# Grease Beside Charge: A Nanobody on an ArsR/SmtB Repressor

Some protein surfaces ask two things of a binder at once. Leucine side chains need to be covered by something equally water-shy, while nearby arginines and acids hold water tightly and give it up only for a good replacement. A binder that serves one need can easily offend the other. This is the problem posed here by a metalloregulator transcription factor of the ArsR/SmtB family, from Brevundimonas, in a sequence that may be one domain of the whole protein. Proteins of this family typically release DNA when they bind metal ions.

Target: MQPLSHPPDDALSLERIFHALGDPARLTIFRRIARGDGLACGEVCAVMPRSTLSVHTRILRDAGLIRSERRGKSVISRVRAEALEARFPGLLNLALTAPAVTFD

The binder is a nanobody, a single antibody domain that makes contact mainly through three loops, CDR1, CDR2 and CDR3. Residues are numbered sequentially along each chain.

Starting binder: QVQLVETGGGLVQTGGSLRLSCKASGRTYSVFSMGWFRQAPGKERDFVAKIWFGDGSTTYADSVKGRFTISRDNASNMVYLLMNNLKPEDTAVYYCAASSKLSEYRVGEDYFDYWGQGTQVTVSS

In silico complex, binder last:
């Protein structure tokens, strides 16, 4: 099983994080990953094709917002909460709980 | 560091109502859920209710469903437990608890990082 690549904790950058969260679909996906506690994103993010979901989760992963690992046929993602809070205190609270534009 | 202070406990007759309040202070931006536990004399501390701060999702112990309502005031870092149709078996010390962990599904004591000192609720027959 080939591991997924992640930036180190000291390489997290605010501009990459804002770019990653500056898409309504990606913000929604990020919030669902946070509440899902390691469930496969397909189980919690089933509003789009798997290939499109894979692109969005890769962007979140490359920004350092989530850590992903393969488990069998699934990819399990978790928010990198400790690293993000240490580097950017309060960013997670804003990202997860602040009002957002809805697309319903 | 998060501090939790409960208020609103007291003596009430069977069938009555109380509202408990919990104020969080300190590094509250690191808190993603809050909840209530209770401990009756001689018993272990049991889960009562939890609210997830992301979307307001709530979880209740089976023994209180339909009678208790947990809510949050987004502006004030206050969490409330409205307790209706109280029974003698609801008599306990009620503890406010808070978590900085992101899991929405967990309700065990080990999920919660911060605890209040507790407030007594006594339901007389």
């Amino acid at each position: 099983m080939q591991p997924l690549s992640h930036p180190p904790d000291d390489a997290l950058s605010l501009e990459r994080i804002f770019h990653a969260l500056g898409d309504p679909a990606r913000l929604t996906i990020f919030r669902r990953i946070a509440r899902g506690d390691g469930l496969a994103c397909g189980e919690v993010c089933a509003v789009m094709p798997r290939s499109t979901l894979s692109v969005h989760t890769r962007i979140l992963r490359d920004a350092g917002l989530i850590r992903s690992e393969r488990r069998g046929k699934s990819v399990i993602s978790r928010v990198r909460a400790e690293a993000l809070e240490a580097r950017f205190p309060g960013l997670l609270n804003l990202a997860l709980t602040a009002p957002a534009v809805t697309f319903d | 560091q998060v501090q939790l202070v409960e208020t609103g406990g007291g003596l009430v007759q069977t069938g009555g109502s109380l509202r408990l309040s919990c104020k969080a202070s300190g590094r509250t931006y690191s808190v993603f859920s809050m909840g209530w536990f209770r401990q009756a004399p001689g018993k272990e501390r049991d889960f009562v209710a939890k609210i997830w701060f992301g979307d307001g999702s709530t979880t209740y112990a089976d023994s209180v469903k339909g009678r208790f309502t947990i809510s949050r005031d987004n502006a004030s870092n206050m969490v409330y437990l409205l307790m209706n149709n109280l029974k003698p078996e609801d008599t306990a010390v009620y503890y406010c608890a808070a978590s900085s962990k992101l899991s929405e599904y967990r309700v065990g004591e080990d999920y919660f990082d911060y605890w209040g000192q507790g407030t007594q609720v006594t339901v007389s027959s």

The structures are computed, and so are the verdicts: no affinity has been measured, and every ranking is a prediction. The starting nanobody has no dependable modelled placement on the target. Each variant below is compared with the parent, the best design so far.

## 1. Y29W

Y29W — predicted call: worse. The mutation is in CDR1 of the nanobody and exchanges one aromatic side chain for a larger one. Neither the parent nor the variant is placed reliably, so no contacts can explain the result. The parent keeps Y29.

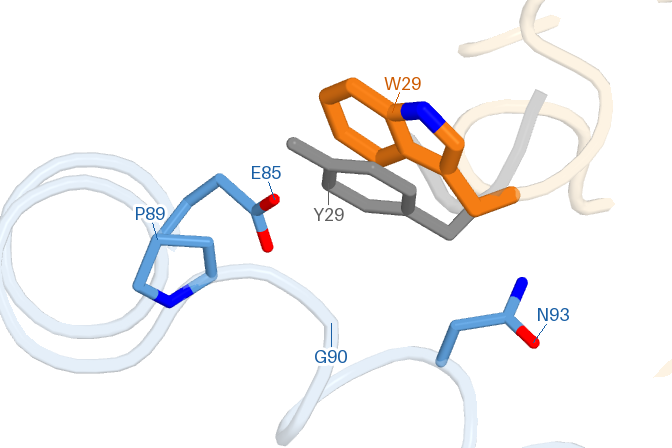
Close-up of Y29W, with the old side chain gray, the new one orange and target residues E85, P89, G90 and N93 blue. Each close-up shows one of several predicted models, with close polar atoms joined by dashes; some don't hold up in repeat predictions, and the text doesn't count them.

## 2. F32S

In the presence of F32S, also in CDR1, predicted binding to the target appears diminished. A large aromatic ring gives way to a small polar side chain. With no trustworthy pose on either side, the contacts are silent, though the loss of a greasy surface may contribute. F32 stays in the parent.

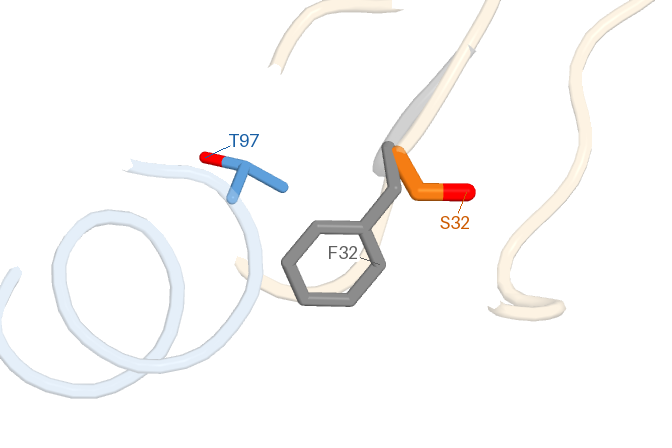
Close-up of F32S beside target residue T97, with the old binder laid onto the new pose.

## 3. D55G + L102V

It is D55G + L102V that is being evaluated, and the resulting binder is predicted to be looser than the parent. The first mutation removes an acid from CDR2; the second trims a greasy side chain in CDR3. The model places neither version reliably, and the pair cannot show which change matters. Both are dropped.

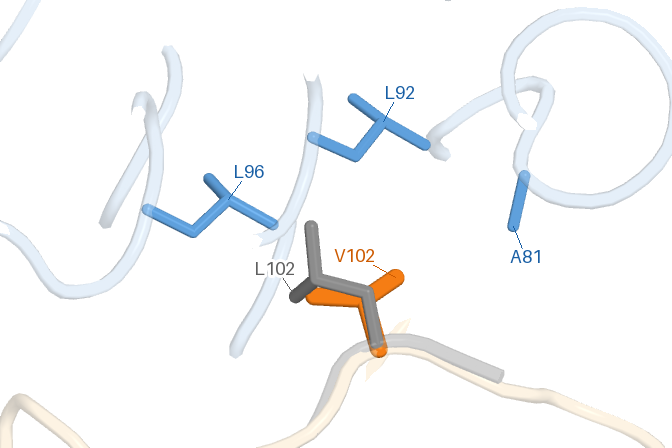
Close-up of L102V near target residues A81, L92 and L96, with the old binder laid onto the new pose.

## 4. S103N + E104M

S103N + E104M — predicted call: much better. Both mutations are in CDR3, and the variant now has a confident pose. N103 forms a backbone-to-backbone hydrogen bond with the target's A34, and M104 forms another with R35 while its side chain lies against that arginine. Methionine's long, uncharged chain may suit the greasy part of R35, but the two mutations cannot be credited separately. This variant becomes the parent.

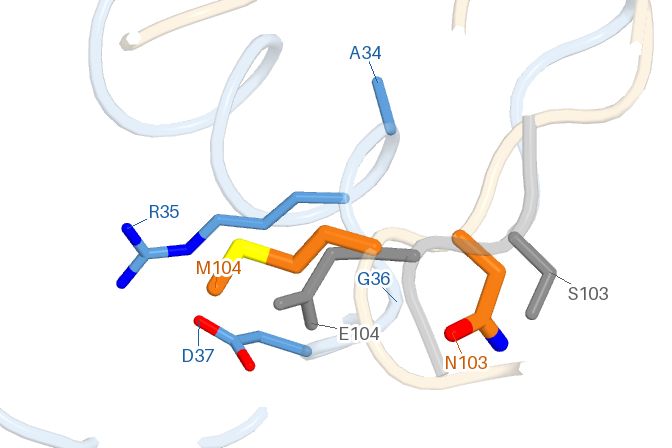
Close-up of S103N and E104M with target residues A34, R35, G36 and D37.

## 5. Y29W + S30T

In the presence of Y29W + S30T, predicted binding to the target appears enhanced. In the parent, Y29 of CDR1 rests on the target's E85, P89 and G90, and its backbone hydrogen-bonds to N93. W29 keeps that backbone bond, adds a side-chain hydrogen bond to E85 and packs against G90 and N93. Next to it, S30 has only a slight contact with E85, whereas T30 packs against it.

In CDR3, L102 gains packing on D37, N103 a hydrogen bond to D37's backbone, and Y105 packing on L39. Tryptophan pairs a broad ring with a polar N–H, which plausibly suits a site next to an acid. Y29W alone looked unfavorable in the starting design, so the effect may depend on T30, on the altered CDR3, or on both. The pair is carried forward.

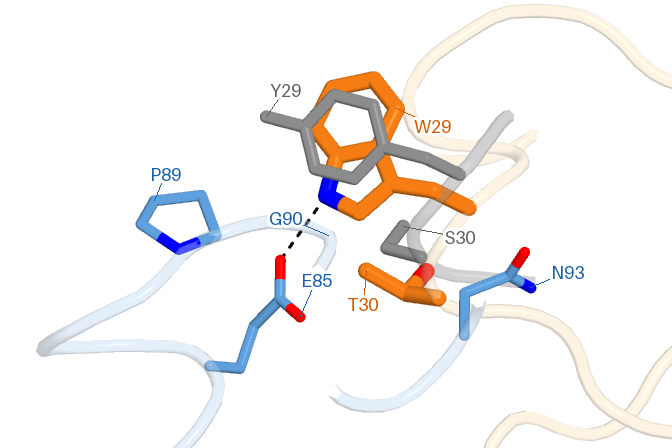
Close-up of Y29W and S30T with target residues E85, P89, G90 and N93.

## 6. G54P

It is G54P that is being evaluated, and the resulting binder is predicted to be tighter than the parent. This CDR2 residue touches the target's L96 and T97 only lightly, before and after. The larger changes are in CDR3: Y105 now packs on R35 and D37, while L102 loses its packing on D37, and N103 loses its hydrogen bonds to A34 and to D37's backbone. Since proline is stiffer than glycine, a steadier loop is a reasonable inference, but the contacts do not prove it. P54 enters the parent.

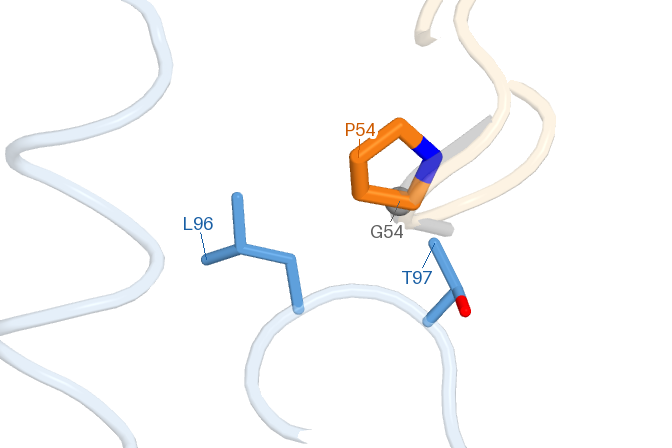
Close-up of G54P with target residues L96 and T97.

## 7. F32Y + P54R

F32Y + P54R — predicted call: much worse. In the parent, F32 of CDR1 packs against the target's L92, N93 and L96, while P54 of CDR2 grazes L96 and T97. The variant has no reliable placement, so these contacts can no longer be counted on. One mutation brings a hydroxyl to a greasy contact and the other a positive charge, and either could be costly there. The parent is unchanged.

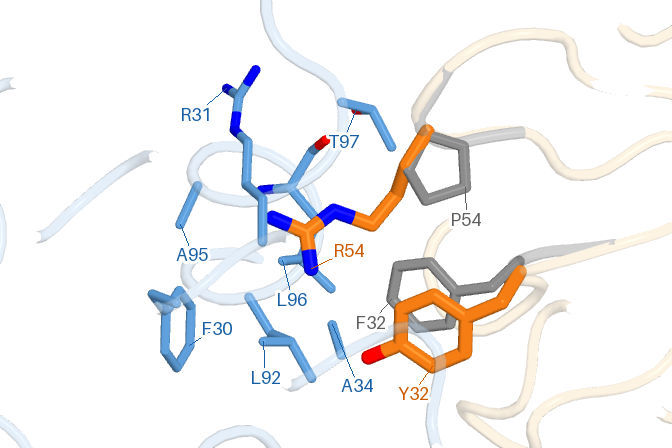
Close-up of F32Y and P54R near target residues including L92, L96 and T97, with the variant laid onto the earlier design's pose.

## 8. P54Y + D55E

In the presence of P54Y + D55E, predicted binding to the target appears greatly diminished. In the parent, P54 makes its light contact with L96 and T97, and the neighboring D55 forms a salt bridge with the target's R35. Glutamate keeps the negative charge but is longer, and tyrosine is much bulkier than proline. The confident pose is lost, perhaps because the loop no longer fits, though the pair hides which mutation is responsible. P54 and D55 remain.

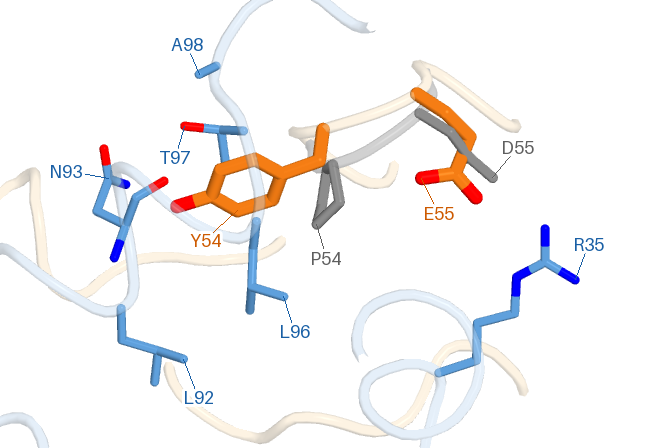
Close-up of P54Y and D55E near target residues including R35, L96 and T97, with the variant laid onto the earlier design's pose.

## 9. W29L + F32L

It is W29L + F32L that is being evaluated, and the resulting binder is predicted to be far looser than the parent. Two CDR1 aromatics become leucines. In the parent, W29 hydrogen-bonds to E85 and packs on N93, and F32 covers L92, N93 and L96. Leucine is greasy but has no ring and no hydrogen-bonding group, so it cannot replace all of this. The variant has no dependable pose, and the parent stands.

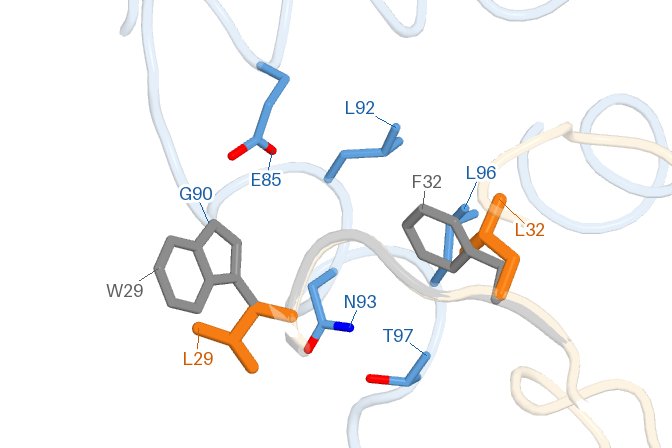
Close-up of W29L and F32L near target residues including E85, L92, N93 and L96, with the variant laid onto the earlier design's pose.

## 10. V31S + M104E

V31S + M104E — predicted call: much worse. V31 of CDR1 only grazes the target's N93, and S31 does the same. In CDR3, E104 keeps the backbone hydrogen bond and the packing on R35, and adds a salt bridge to it. Meanwhile Y105 loses its packing on D37. The gained salt bridge makes the size of the predicted drop surprising, and the contacts do not account for it. Neither mutation is kept.

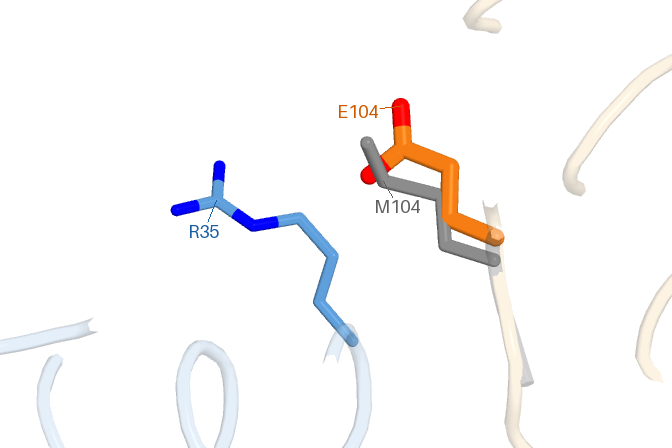
Close-up of M104E with target residue R35.

## 11. P54G + N103S

In the presence of P54G + N103S, predicted binding to the target appears greatly diminished. The CDR2 mutation restores the original glycine. The CDR3 mutation shortens N103, whose side chain hydrogen-bonds to the backbone of the target's G36 in the parent. Serine is polar too, but may be too short to do the same job. The variant loses its reliable pose, and the two effects cannot be separated. The parent keeps P54 and N103.

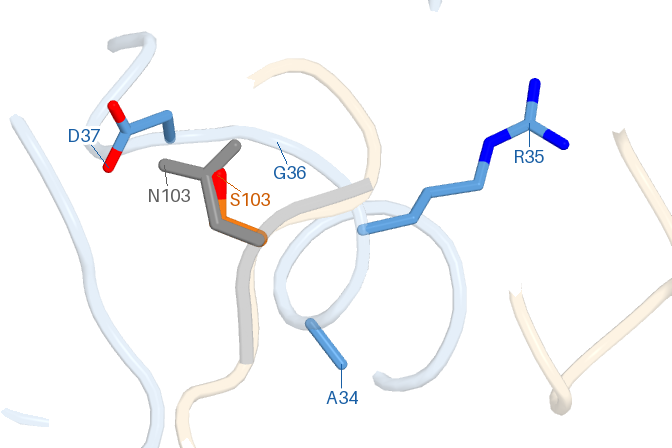
Close-up of N103S with target residues A34, R35, G36 and D37.

## 12. W29F + L102V

It is W29F + L102V that is being evaluated, and the resulting binder is predicted to be far looser than the parent. F29 of CDR1 packs on the target's P89 and G90, but the hydrogen bonds to E85 and N93 are gone; phenylalanine's side chain has no polar group to offer E85. In CDR3, V102 still packs on A34 and V79 but exchanges L96 for A81.

Elsewhere, W52 no longer packs on R35, and P54 gains packing on T97. The lost hydrogen bonds are a likely part of the cost, though the pair leaves their share open. The parent is retained.

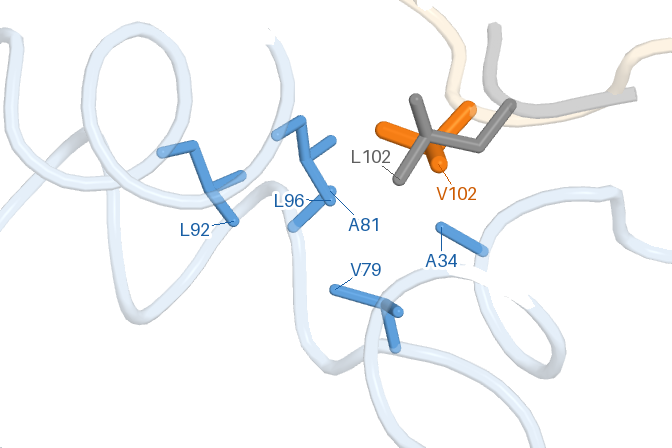
Close-up of L102V with target residues A34, V79, A81, L92 and L96.

## 13. P54S

P54S — predicted call: much worse. In CDR2, P54's light touch on L96 and T97 is replaced by a side-chain hydrogen bond from S54 to the backbone of L96. In CDR3, N103 gains packing on D37, and Y105 shifts from D37 to G36. On contacts alone this looks like a fair trade, so they do not explain the verdict. Losing proline's stiffness is one possible reason. P54 stays.

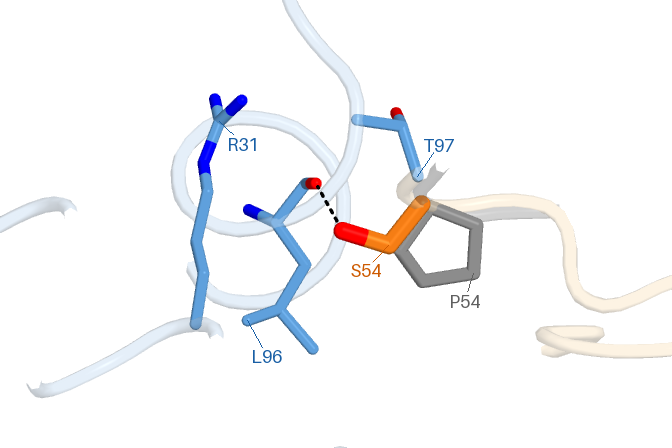
Close-up of P54S with target residues R31, L96 and T97.

## 14. M104E

In the presence of M104E, predicted binding to the target appears diminished. Here the CDR3 mutation stands alone. E104 keeps M104's backbone hydrogen bond and packing on R35 and adds a salt bridge. L102 gains packing on D37, P54 gains packing on T97, and N103 gains a backbone hydrogen bond with A34, while Y105 loses its packing on D37.

More contacts do not mean a better prediction here. R35 already has an acidic partner in the binder's D55, so a second acid may add little while still paying to shed its water. M104 is retained.

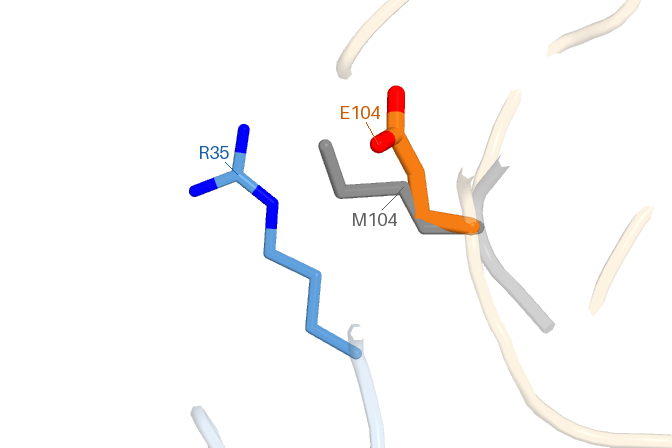
Close-up of M104E, tested alone, with target residue R35.

## 15. F32N + W52Q

It is F32N + W52Q that is being evaluated, and the resulting binder is predicted to be far looser than the parent. F32 of CDR1 covers L92, N93 and L96 in the parent, and W52 of CDR2 packs on A34 and R35. Both aromatics become polar amides, which are poor cover for greasy surface. No trustworthy pose remains, and the loss cannot be divided between them. Both aromatics stay.

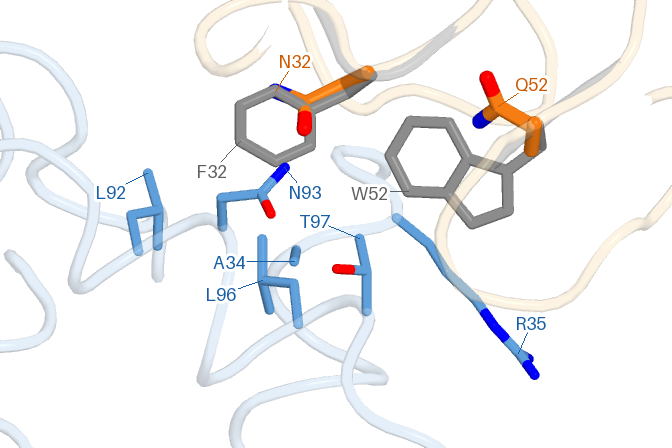
Close-up of F32N and W52Q near target residues including A34, R35, L92 and L96, with the variant laid onto the earlier design's pose.

## 16. W29V + N103S

W29V + N103S — predicted call: much worse. Valine in CDR1 cannot make W29's side-chain hydrogen bond to E85 and offers far less surface to N93. In CDR3, serine replaces the asparagine that bonds to G36's backbone. The variant has no confident placement; smaller side chains at both positions may be to blame, in unknown proportion. The parent holds.

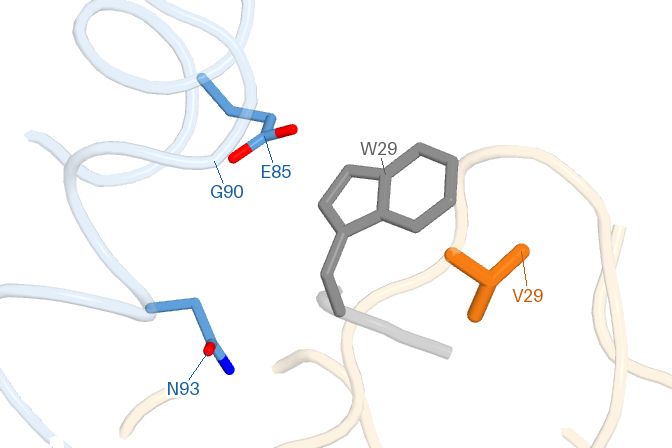
Close-up of W29V near target residues E85, G90 and N93, with the variant laid onto the earlier design's pose.

## 17. W52L + M104L

In the presence of W52L + M104L, predicted binding to the target appears greatly diminished. Both parent residues lean on the target's R35, W52 from CDR2 and M104 from CDR3, and W52 also covers A34. Leucine keeps the greasiness but lacks tryptophan's broad ring and methionine's length. Reliable placement is lost, perhaps because R35 is less well covered. Neither mutation is adopted.

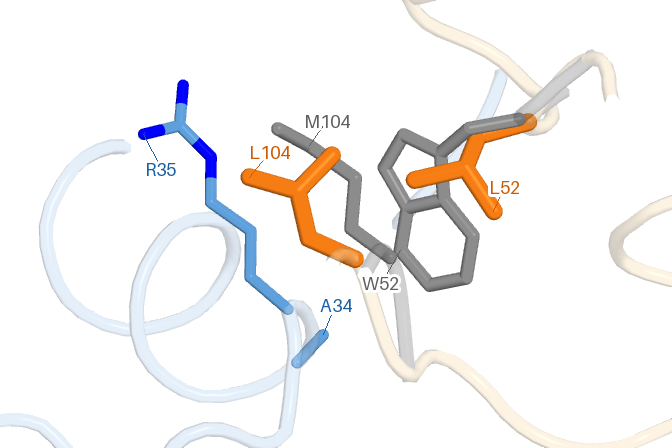
Close-up of W52L and M104L near target residues A34 and R35, with the variant laid onto the earlier design's pose.

## 18. L102W

It is L102W that is being evaluated, and the resulting binder is predicted to be far looser than the parent. In CDR3, L102 packs on the target's A34, V79 and L96. Tryptophan is also greasy but much larger, and the confident pose disappears. A snug site without room for the extra bulk is the likely reason. L102 remains.

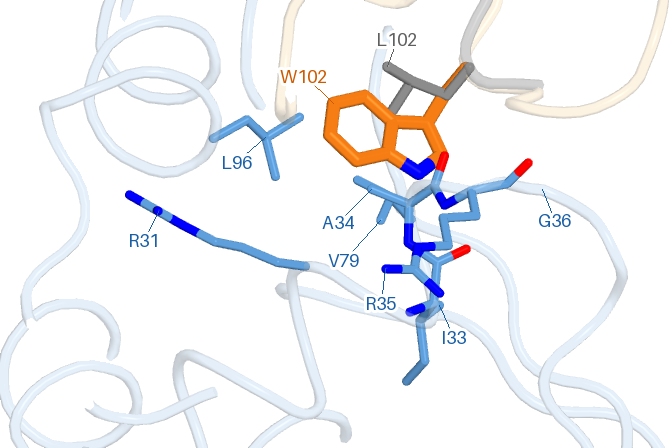
Close-up of L102W near target residues including A34, V79 and L96, with the variant laid onto the earlier design's pose.

## 19. F32H + P54V

F32H + P54V — predicted call: much worse. Histidine in CDR1 keeps an aromatic ring but is more polar than the phenylalanine that covers L92, N93 and L96. Valine in CDR2 is greasy like proline but lacks its ring-locked backbone. The variant has no dependable pose, and either change could contribute. The parent keeps F32 and P54.

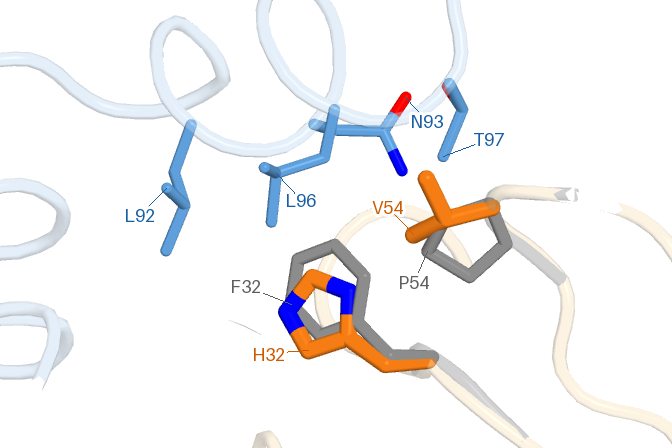
Close-up of F32H and P54V near target residues L92, N93, L96 and T97, with the variant laid onto the earlier design's pose.

## The final design

The overall best is the variant from the sixth trial, which carries Y29W, S30T, G54P, S103N and E104M. It is predicted to bind far better than the starting nanobody, and its modelled interface is confident.

Final binder: QVQLVETGGGLVQTGGSLRLSCKASGRTWTVFSMGWFRQAPGKERDFVAKIWFPDGSTTYADSVKGRFTISRDNASNMVYLLMNNLKPEDTAVYYCAASSKLNMYRVGEDYFDYWGQGTQVTVSS

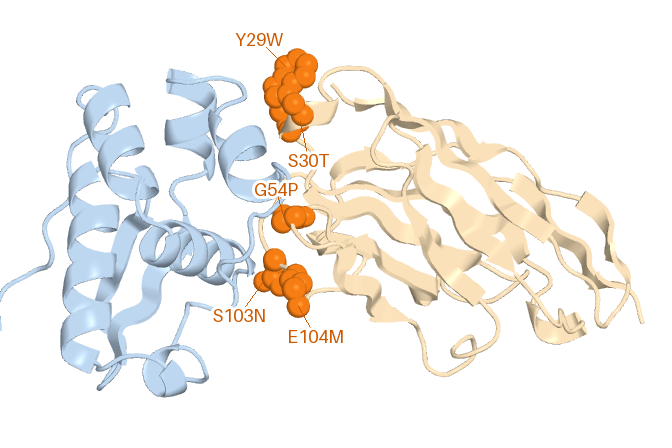
The whole final complex, with the target pale blue, the binder pale orange and the side chains that differ from the start shown as orange spheres.

## What this target wants from a binder

The predictions favor aromatic cover from CDR1. Position 32 does best with phenylalanine over L92, N93 and L96: serine is disfavored by itself in the starting design, and tyrosine, leucine, asparagine and histidine all fail in pairs. Position 29 favors tryptophan, which can both pack and hydrogen-bond to E85, but only once CDR3 has changed and T30 is beside it. Its replacements were all tested with a second mutation, so their separate costs are uncertain.

Around R35, the predictions favor one acid and greasy cover. D55 supplies the salt bridge, W52 and M104 the packing. A second acid at position 104 is disfavored even when tested alone. The evidence for D55 and W52 comes only from pairs.

In CDR3, position 102 calls for a mid-sized greasy side chain. Tryptophan is disfavored alone, while valine's poor showing is clouded by its partners. N103 appears useful for reaching G36's backbone, again on paired evidence.

Position 54 favors proline although it barely meets the target. Serine there is strongly disfavored despite a new hydrogen bond, a reminder that a contact gained is not always predicted affinity gained. What to avoid, then, is polar substitution beneath the leucines, excess bulk at position 102 and a second acid facing R35.